Scientist: The site on this bacterial pyruvate:ferredoxin oxidoreductase core domain-containing protein combines an open strand edge, nonpolar side chains and nearby glutamates. How does a binder cover the greasy surface while accommodating the backbone polar groups and the charges?

The target sequence: MSPDEYLPYQTGDSLVPPMAIAGEGYHFHVTGLTHDERGYPVMTADAQDKLIRRLVDKIRLNKNDIIKYREFQLEDADIVVCAYGITSRIAQFAVEMARNKGIRAGMLQLITVWPFADDRIRELSQQAKSFIVPEINAGQIVFEVERCAADRAKTVLVPCMGGSVHSPESILTAIREAAR

The starting minibinder, 70 residues long: SELRKTASELLDNPALIKAIADRFKEWNPGFDEDEFRQFIKDMYERYGDVDMVFYFDEGKPPHFIVIRNN

In silico complex, binder last:
């Protein structure tokens, strides 16, 4: 779902679960559907369209209040490590190691993963040649980083499988490879 | 040392996938060959034919990165 597809109206304080909205198009988890005489949910095309528009508007209007991230040494970075969760501390250490070696690395630490920080990644992609995305799983946010960076910057996934956590060396290796 | 393969090269070579997984298992018994194969499939499906670069340094745990082809 593109953030650009919404209706202008103000809604309450609750948020739709991020993954249901960010990942897979226009399908939202809706509640309160009515039922026909057979017990099946019934929703006219017009009512469904209005409900979907209301949910999209709710997310858009709350996006700036809930997107949180921290930045470390990004002002002059041409390599950006985008990290979240427990991996963030390891990534920050790897960035410090890279800086000590003269590489202009920085880190964008995502505090909230969804809604994704599309605009900030797009801005950084104008200055960075590569994004390094360390993830314990198989690419939950690396896909969003690549979508937002498009062809302006390369995206490198640093996976970690088998129930362990990243080593700083694995992230530093990716930073050094990208710096070449 | 490093080993660089595309996702398609790995998917066409199950014996190599097993050999890589066995090397990773030496340091991490939780590293599962079937999960690794599925990861490669997922990368190929989502990103196309990516480069995967594996690092096997003496005395250190192995690791790898995934890079888009240029």
């Amino acid at each position: 779902m593109s953030p650009d597809e919404y209706l202008p109206y103000q809604t309450g304080d609750s948020l739709v679960p991020p993954m249901a909205i960010a990942g897979e198009g226009y399908h939202f988890h809706v509640t309160g559907l009515t039922h026909d005489e057979r017990g099946y949910p019934v929703m006219t095309a017009d009512a469904q369209d209005k409900l979907i528009r209301r949910l999209v508007d709710k997310i858009r209007l709350n996006k700036n209040d809930i997107i949180k991230y921290r930045e470390f040494q990004l002002e002059d970075a041409d390599i950006v490590v985008c990290a979240y969760g427990i991996t963030s501390r390891i990534a920050q250490f790897a960035v410090e190691m890279a800086r000590n070696k003269g590489i202009r690395a920085g880190m964008l630490q995502l505090i909230t993963v969804w809604p994704f920080a599309d605009d900030r990644i797009r801005e950084l992609s104008q200055q960075a040649k590569s994004f390094i995305v360390p993830e314990i799983n198989a690419g939950q946010i690396v896909f969003e980083v690549e979508r937002c960076a498009a062809d302006r910057a390369k995206t490198v996934l640093v996976p970690c499988m088998g129930g362990s956590v990243h080593s700083p060396e694995s992230i530093l290796t990716a930073i050094r490879e990208a710096a070449r | 040392s490093e080993l660089r393969k595309t996702a398609s090269e790995l998917l066409d070579n199950p014996a190599l996938i097993k050999a890589i997984a066995d090397r990773f298992k030496e340091w991490n018994p939780g590293f599962d060959e079937d999960e690794f194969r599925q990861f490669i499939k997922d990368m190929y499906e989502r990103y196309g034919d990516v480069d995967m670069v594996f690092y096997f340094d003496e005395g250190k745990p192995p690791h790898f990165i995934v890079i888009r082809n240029n």

Colleague: The structures and every change in binding discussed here are computed predictions, not measurements. In the starting model, the binder's third strand pairs with the target's edge, through a backbone hydrogen bond from binder V66 to target L157. The binder's third helix covers the neighbouring surface.

Scientist: What happens with F36D and I65T together?

Colleague: Binder F36 rests against target M161, and I65 against target V156, V158, A174 and E177. The mutant scores far below the start, which remains the running best. It has no reliably modelled placement, so its contacts are unknown. Making these nonpolar positions polar probably makes them costly to bury, but the two effects can't be separated.

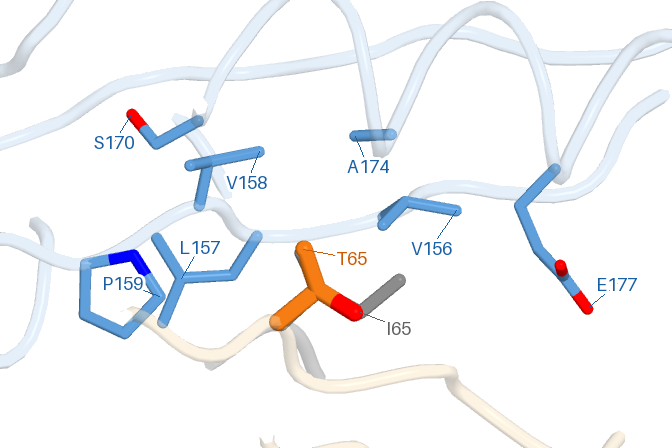
I65T beside target V156, V158, A174 and E177, with the old side chain gray, the new one orange and target residues blue. In every panel, a dashed line is a polar contact in that particular model; some don't hold up in repeat predictions, and the text doesn't count them.

Scientist: And H63F?

Colleague: Binder H63, on the third strand, touches target S170 and T173 and hydrogen-bonds to the latter. The mutant is predicted to bind more tightly and becomes the running best. Phenylalanine gives up the hydrogen bond, keeps both neighbours and reaches target E169. That glutamate also gains a salt bridge with binder K60, though binder D57 now brings a like charge near it. The larger nonpolar ring may cover this target helix better.

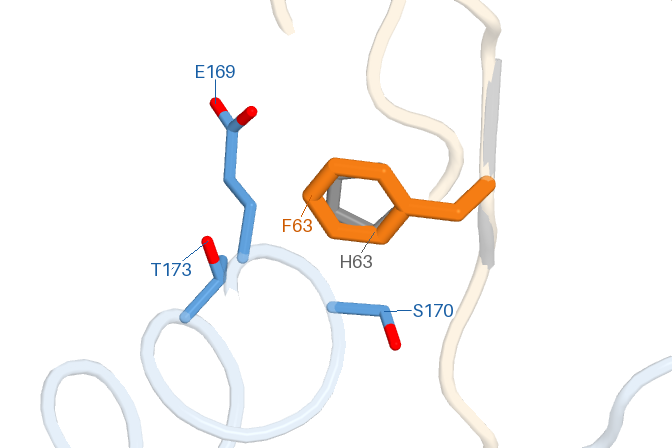
H63F with target E169, S170 and T173.

Scientist: What about G30I?

Colleague: Binder G30 sits in a loop and only grazes target G162. This mutant scores far below the running best and is dropped. Isoleucine makes fuller contact with G162, but binder N28 loses its hydrogen bond to the backbone of target M161. Binder E2 also ends its close approach to target E177. I suspect the branched side chain distorts the loop.

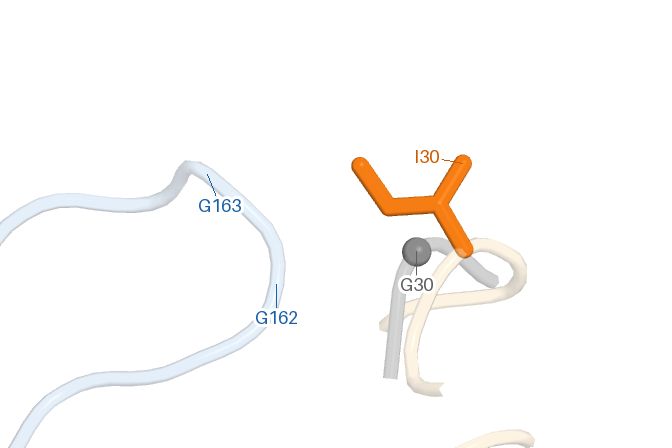
G30I near target G162 and G163.

Scientist: And G30N, at the same spot?

Colleague: It replaces the same glycine skimming target G162, and scores about level with the running best, so glycine stays. Asparagine lies against G162 without disturbing other contacts. There is evidently room for a side chain, and asparagine may adopt glycine-like backbone angles that isoleucine resists.

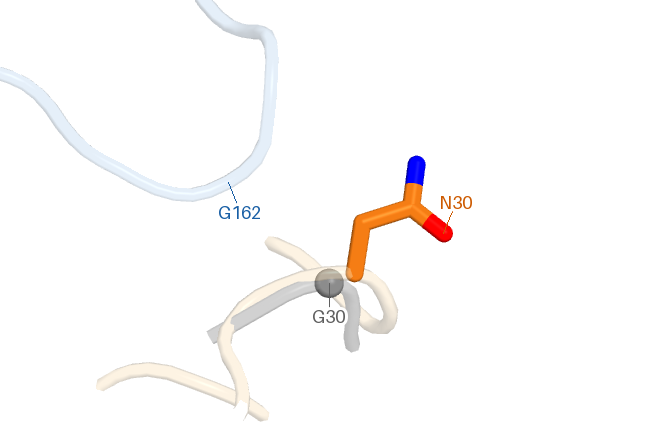
G30N next to target G162.

Scientist: How do E2W and Y47F fare together?

Colleague: Binder E2, on the first strand, lies near the similarly charged target E177. Binder Y47, on the third helix, meets target V142, F143 and E146. The pair scores above the running best, and both substitutions carry forward. W2 makes no lasting target contact, F47 keeps the tyrosine's neighbours, and binder N28 gains a hydrogen bond to target S164. Relief of charge repulsion is plausible, as is easier burial without the hydroxyl, but this mutant isolates neither.

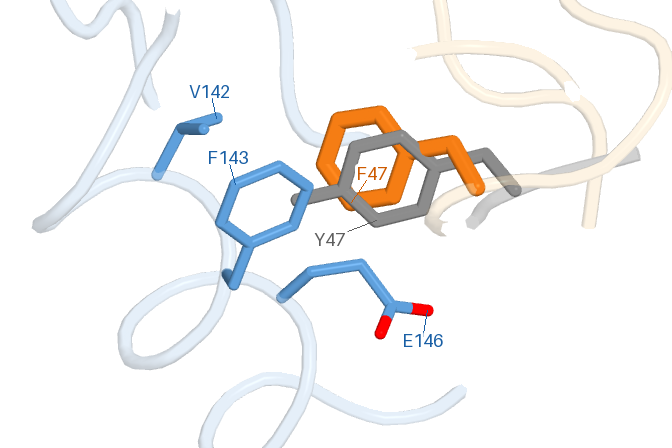
Y47F with target V142, F143 and E146.

Scientist: What does F39V do?

Colleague: From the third helix, binder F39 spans target A138, L157, P159 and M161. The mutant is predicted to bind much more weakly, so phenylalanine stays. Valine reaches only A138 and M161, and binder N28 loses its bond to target S164. Valine is probably too short for this space, and its branching near the backbone suits a helix poorly.

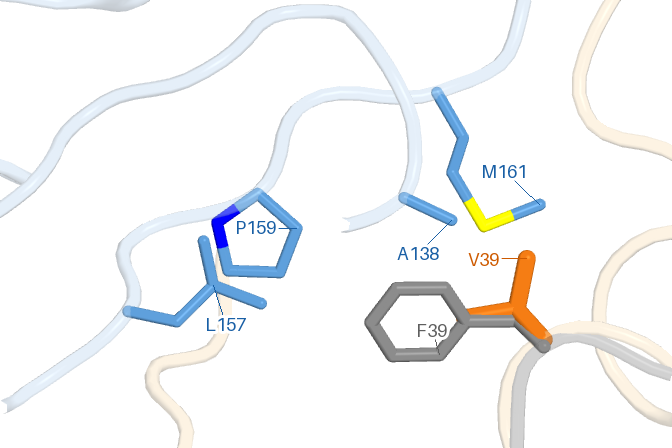
F39V among target A138, L157, P159 and M161.

Scientist: Suppose M43L is combined with I65F?

Colleague: In the running best, binder M43 on the third helix touches target F143 and L157, while I65 touches target V156, V158 and A174. The combination scores far below it and is discarded. L43 shifts to target A138, and F65 keeps its neighbours while adding target E177. Meanwhile, binder F39 loses target L157 and binder F64 loses target M161. The altered shapes may unsettle the central packing, though either substitution could be responsible.

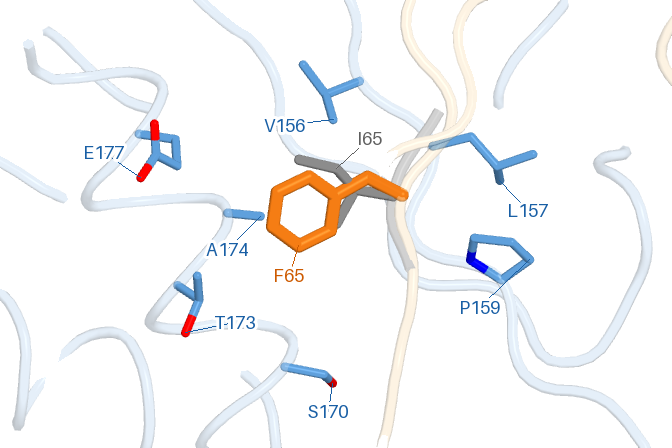
I65F with target V156, L157, P159, A174 and E177.

Scientist: And M43Y alone?

Colleague: Again the methionine starts against target F143 and L157. This mutant is predicted to bind more weakly and isn't kept. Tyrosine holds both contacts, but binder F47 loses touch with target V142. A rigid ring may crowd its neighbour where flexible methionine adapts.

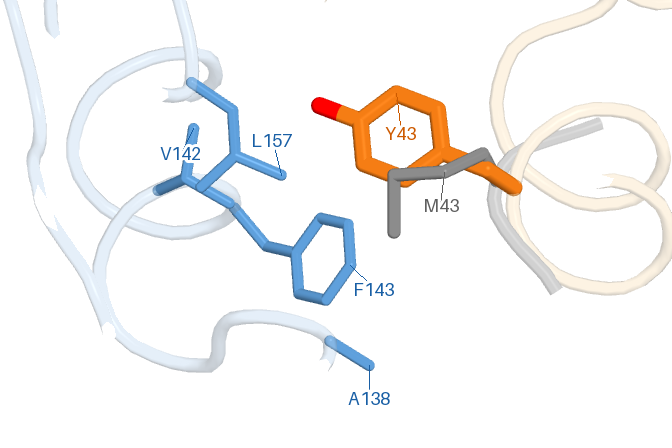
M43Y beside target A138, V142, F143 and L157.

Scientist: What comes of K60Y?

Colleague: Binder K60, in a loop, forms the salt bridge with target E169. The mutant scores below the running best, so lysine remains. Tyrosine still lies against E169 but cannot balance its charge, which probably matters with binder D57 close by.

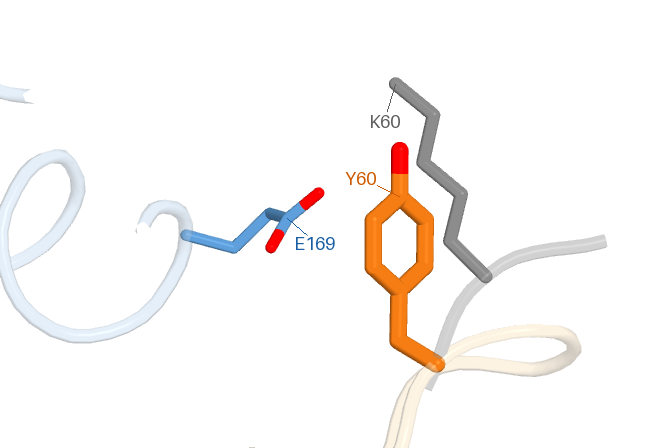
K60Y next to target E169.

Scientist: How about R68L?

Colleague: Binder R68, just past the third strand, leans on target E146 and forms a salt bridge with it. The mutant is predicted to bind more tightly and takes over as the running best. Leucine touches target E146 and T155, and its backbone hydrogen-bonds to that of T155. Binder N70 gains contact with E146 and a hydrogen bond to the backbone of target A150. Binder I65 reaches target E177, while M43 loses target F143. Longer strand pairing seems to outweigh the lost salt bridge.

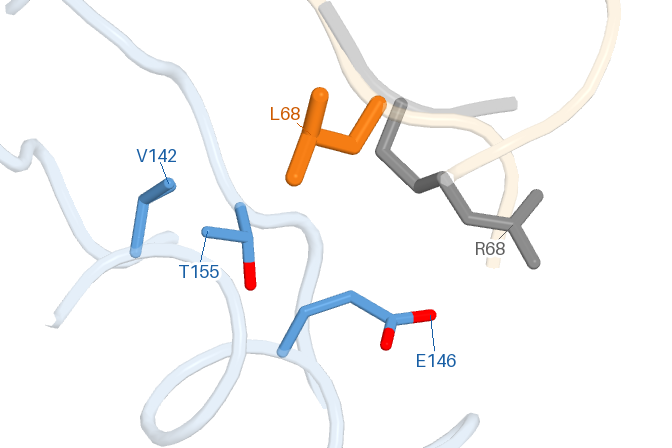
R68L with target V142, E146 and T155.

Scientist: What about K41L with F47Y?

Colleague: Both lie on the binder's third helix, where K41 has no persistent target contact and F47 now touches target F143 and E146. Predicted binding is about unchanged, and neither is retained. L41 stays off the target. Y47 touches F143 and hydrogen-bonds to its backbone, but leaves E146. Binder M43 gains target A138, while I65 and N70 lose the contacts they acquired with R68L. Gains and losses may cancel.

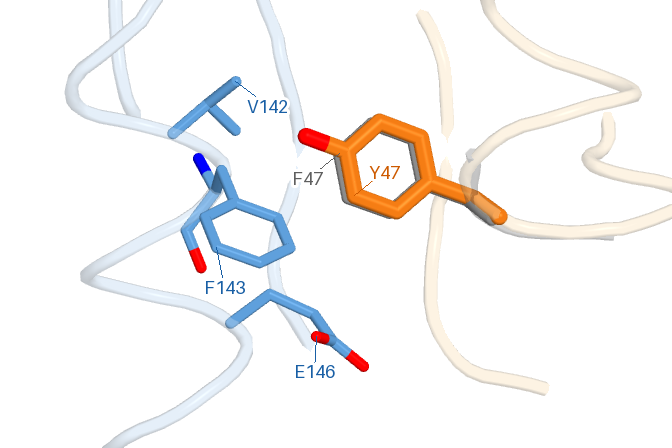
F47Y, from the pair with K41L, beside target V142, F143 and E146.

Scientist: And F39L with N70R?

Colleague: Binder F39 covers target A138, L157, P159 and M161. The terminal N70 touches target E146 and hydrogen-bonds to the backbones of target A150 and A153. The mutant scores roughly even with the running best, which stands. L39 contacts target N137, A138 and M161, while R70 keeps the A150 bond and lies against target A150 and D151. Leucine lacks the L157 and P159 contacts just as valine does, so their loss alone may not explain F39V. Leucine's greater size and helix preference could suffice, or R70 could be compensating.

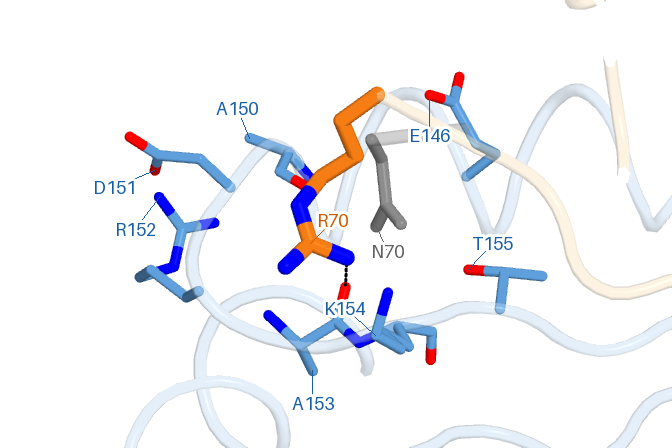
N70R near target E146, A150, D151 and A153.

Scientist: What does F47Y do by itself?

Colleague: The phenylalanine starts against target F143 and E146. The mutant scores about the same, so F47 stays. Tyrosine again touches F143 and bonds to its backbone. Binder M43 gains target A138, and both Y47 and N70 lose E146. Either ring seems acceptable, hinting that E2W drives the earlier paired gain, although the surrounding sequence has changed since.

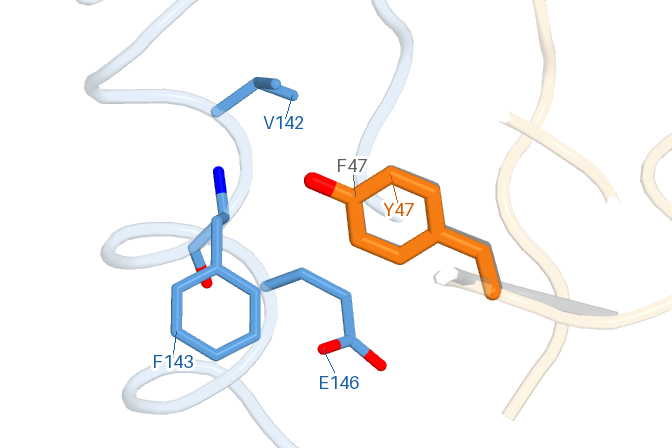
F47Y alone, with target V142, F143 and E146.

Scientist: And A15E?

Colleague: Binder A15, on the second helix, has no stable contact with the target. Predicted binding hardly moves, and alanine is kept. Glutamate also finds no partner, which probably explains the result, even though binder N70 loses its contact with target E146 and its bond to target A150.

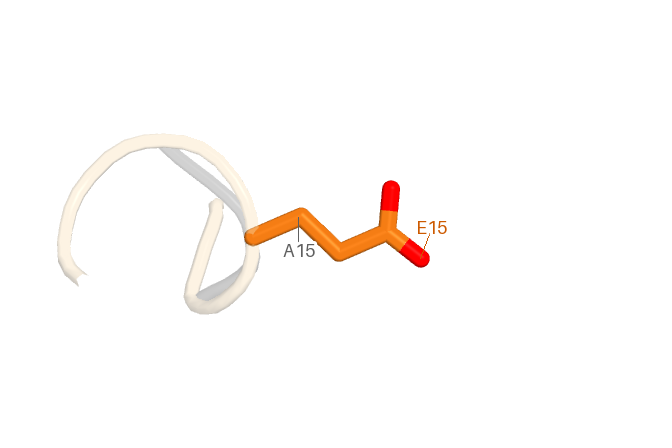
A15E, with no target residue near enough to draw.

Scientist: What happens with W27Y?

Colleague: Binder W27, also on the second helix, doesn't consistently touch the target. The mutant scores on a par with the running best and isn't adopted. Tyrosine makes no regular contact either. Binder I65 loses target E177 and N70 loses its bond to target A150, suggesting that those contacts contribute little.

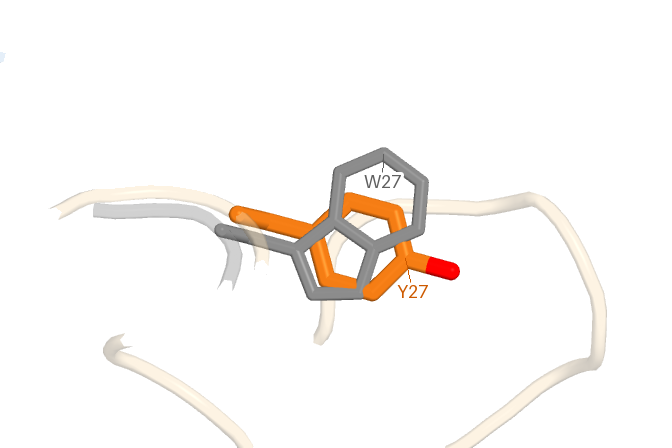
W27Y, with no target residue within drawing range.

Scientist: And A19E?

Colleague: Binder A19 is another second-helix residue without a lasting target partner. The mutant is predicted to bind about as tightly, leaving the running best unchanged. Glutamate stays unengaged, and binder N70 again loses its links to target E146 and A150. This position probably lies too far from the interface for its charge to matter.

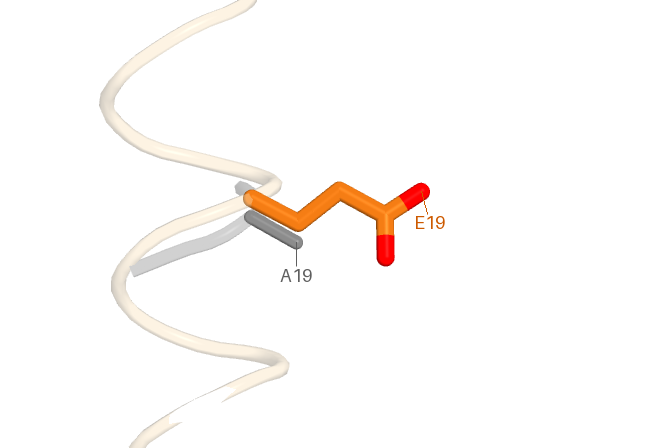
A19E, with no target residue close enough to show.

Scientist: Which design is best overall?

Colleague: The one carrying E2W, Y47F, H63F and R68L. It scores far above the start, and its interface is predicted with confidence.

Its sequence: SWLRKTASELLDNPALIKAIADRFKEWNPGFDEDEFRQFIKDMYERFGDVDMVFYFDEGKPPFFIVILNN

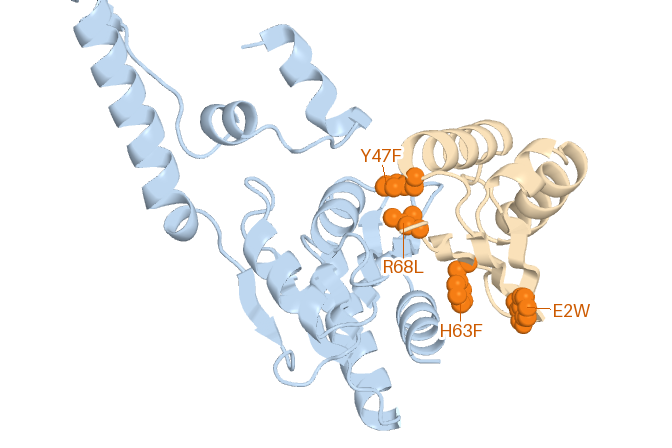
The final complex, with the target pale blue, the binder pale orange and the side chains changed by E2W, Y47F, H63F and R68L as orange spheres.

Scientist: So what does this target want from a binder?

Colleague: The predictions favor a strand paired along the target's edge, with binder V66 and L68 bonding to the backbones of target L157 and T155. Nonpolar side chains surround it: binder F31, F36, F39 and F64 around target M161, flexible M43 on target L157, and I65 against target V156, V158 and A174. They also favor phenylalanine at binder position 63, a positive charge at 60 facing target E169, either phenylalanine or tyrosine at 47, and possibly no acid at 2.

They disfavor isoleucine at binder position 30, valine at 39, and tyrosine at 43 or 60, along with the pairs F36D with I65T and M43L with I65F. Substitutions tried on the second helix make little predicted difference. Overall, the modelled interface appears to reward fitted nonpolar packing and backbone pairing, while the worth of a side-chain hydrogen bond or salt bridge depends on where it sits.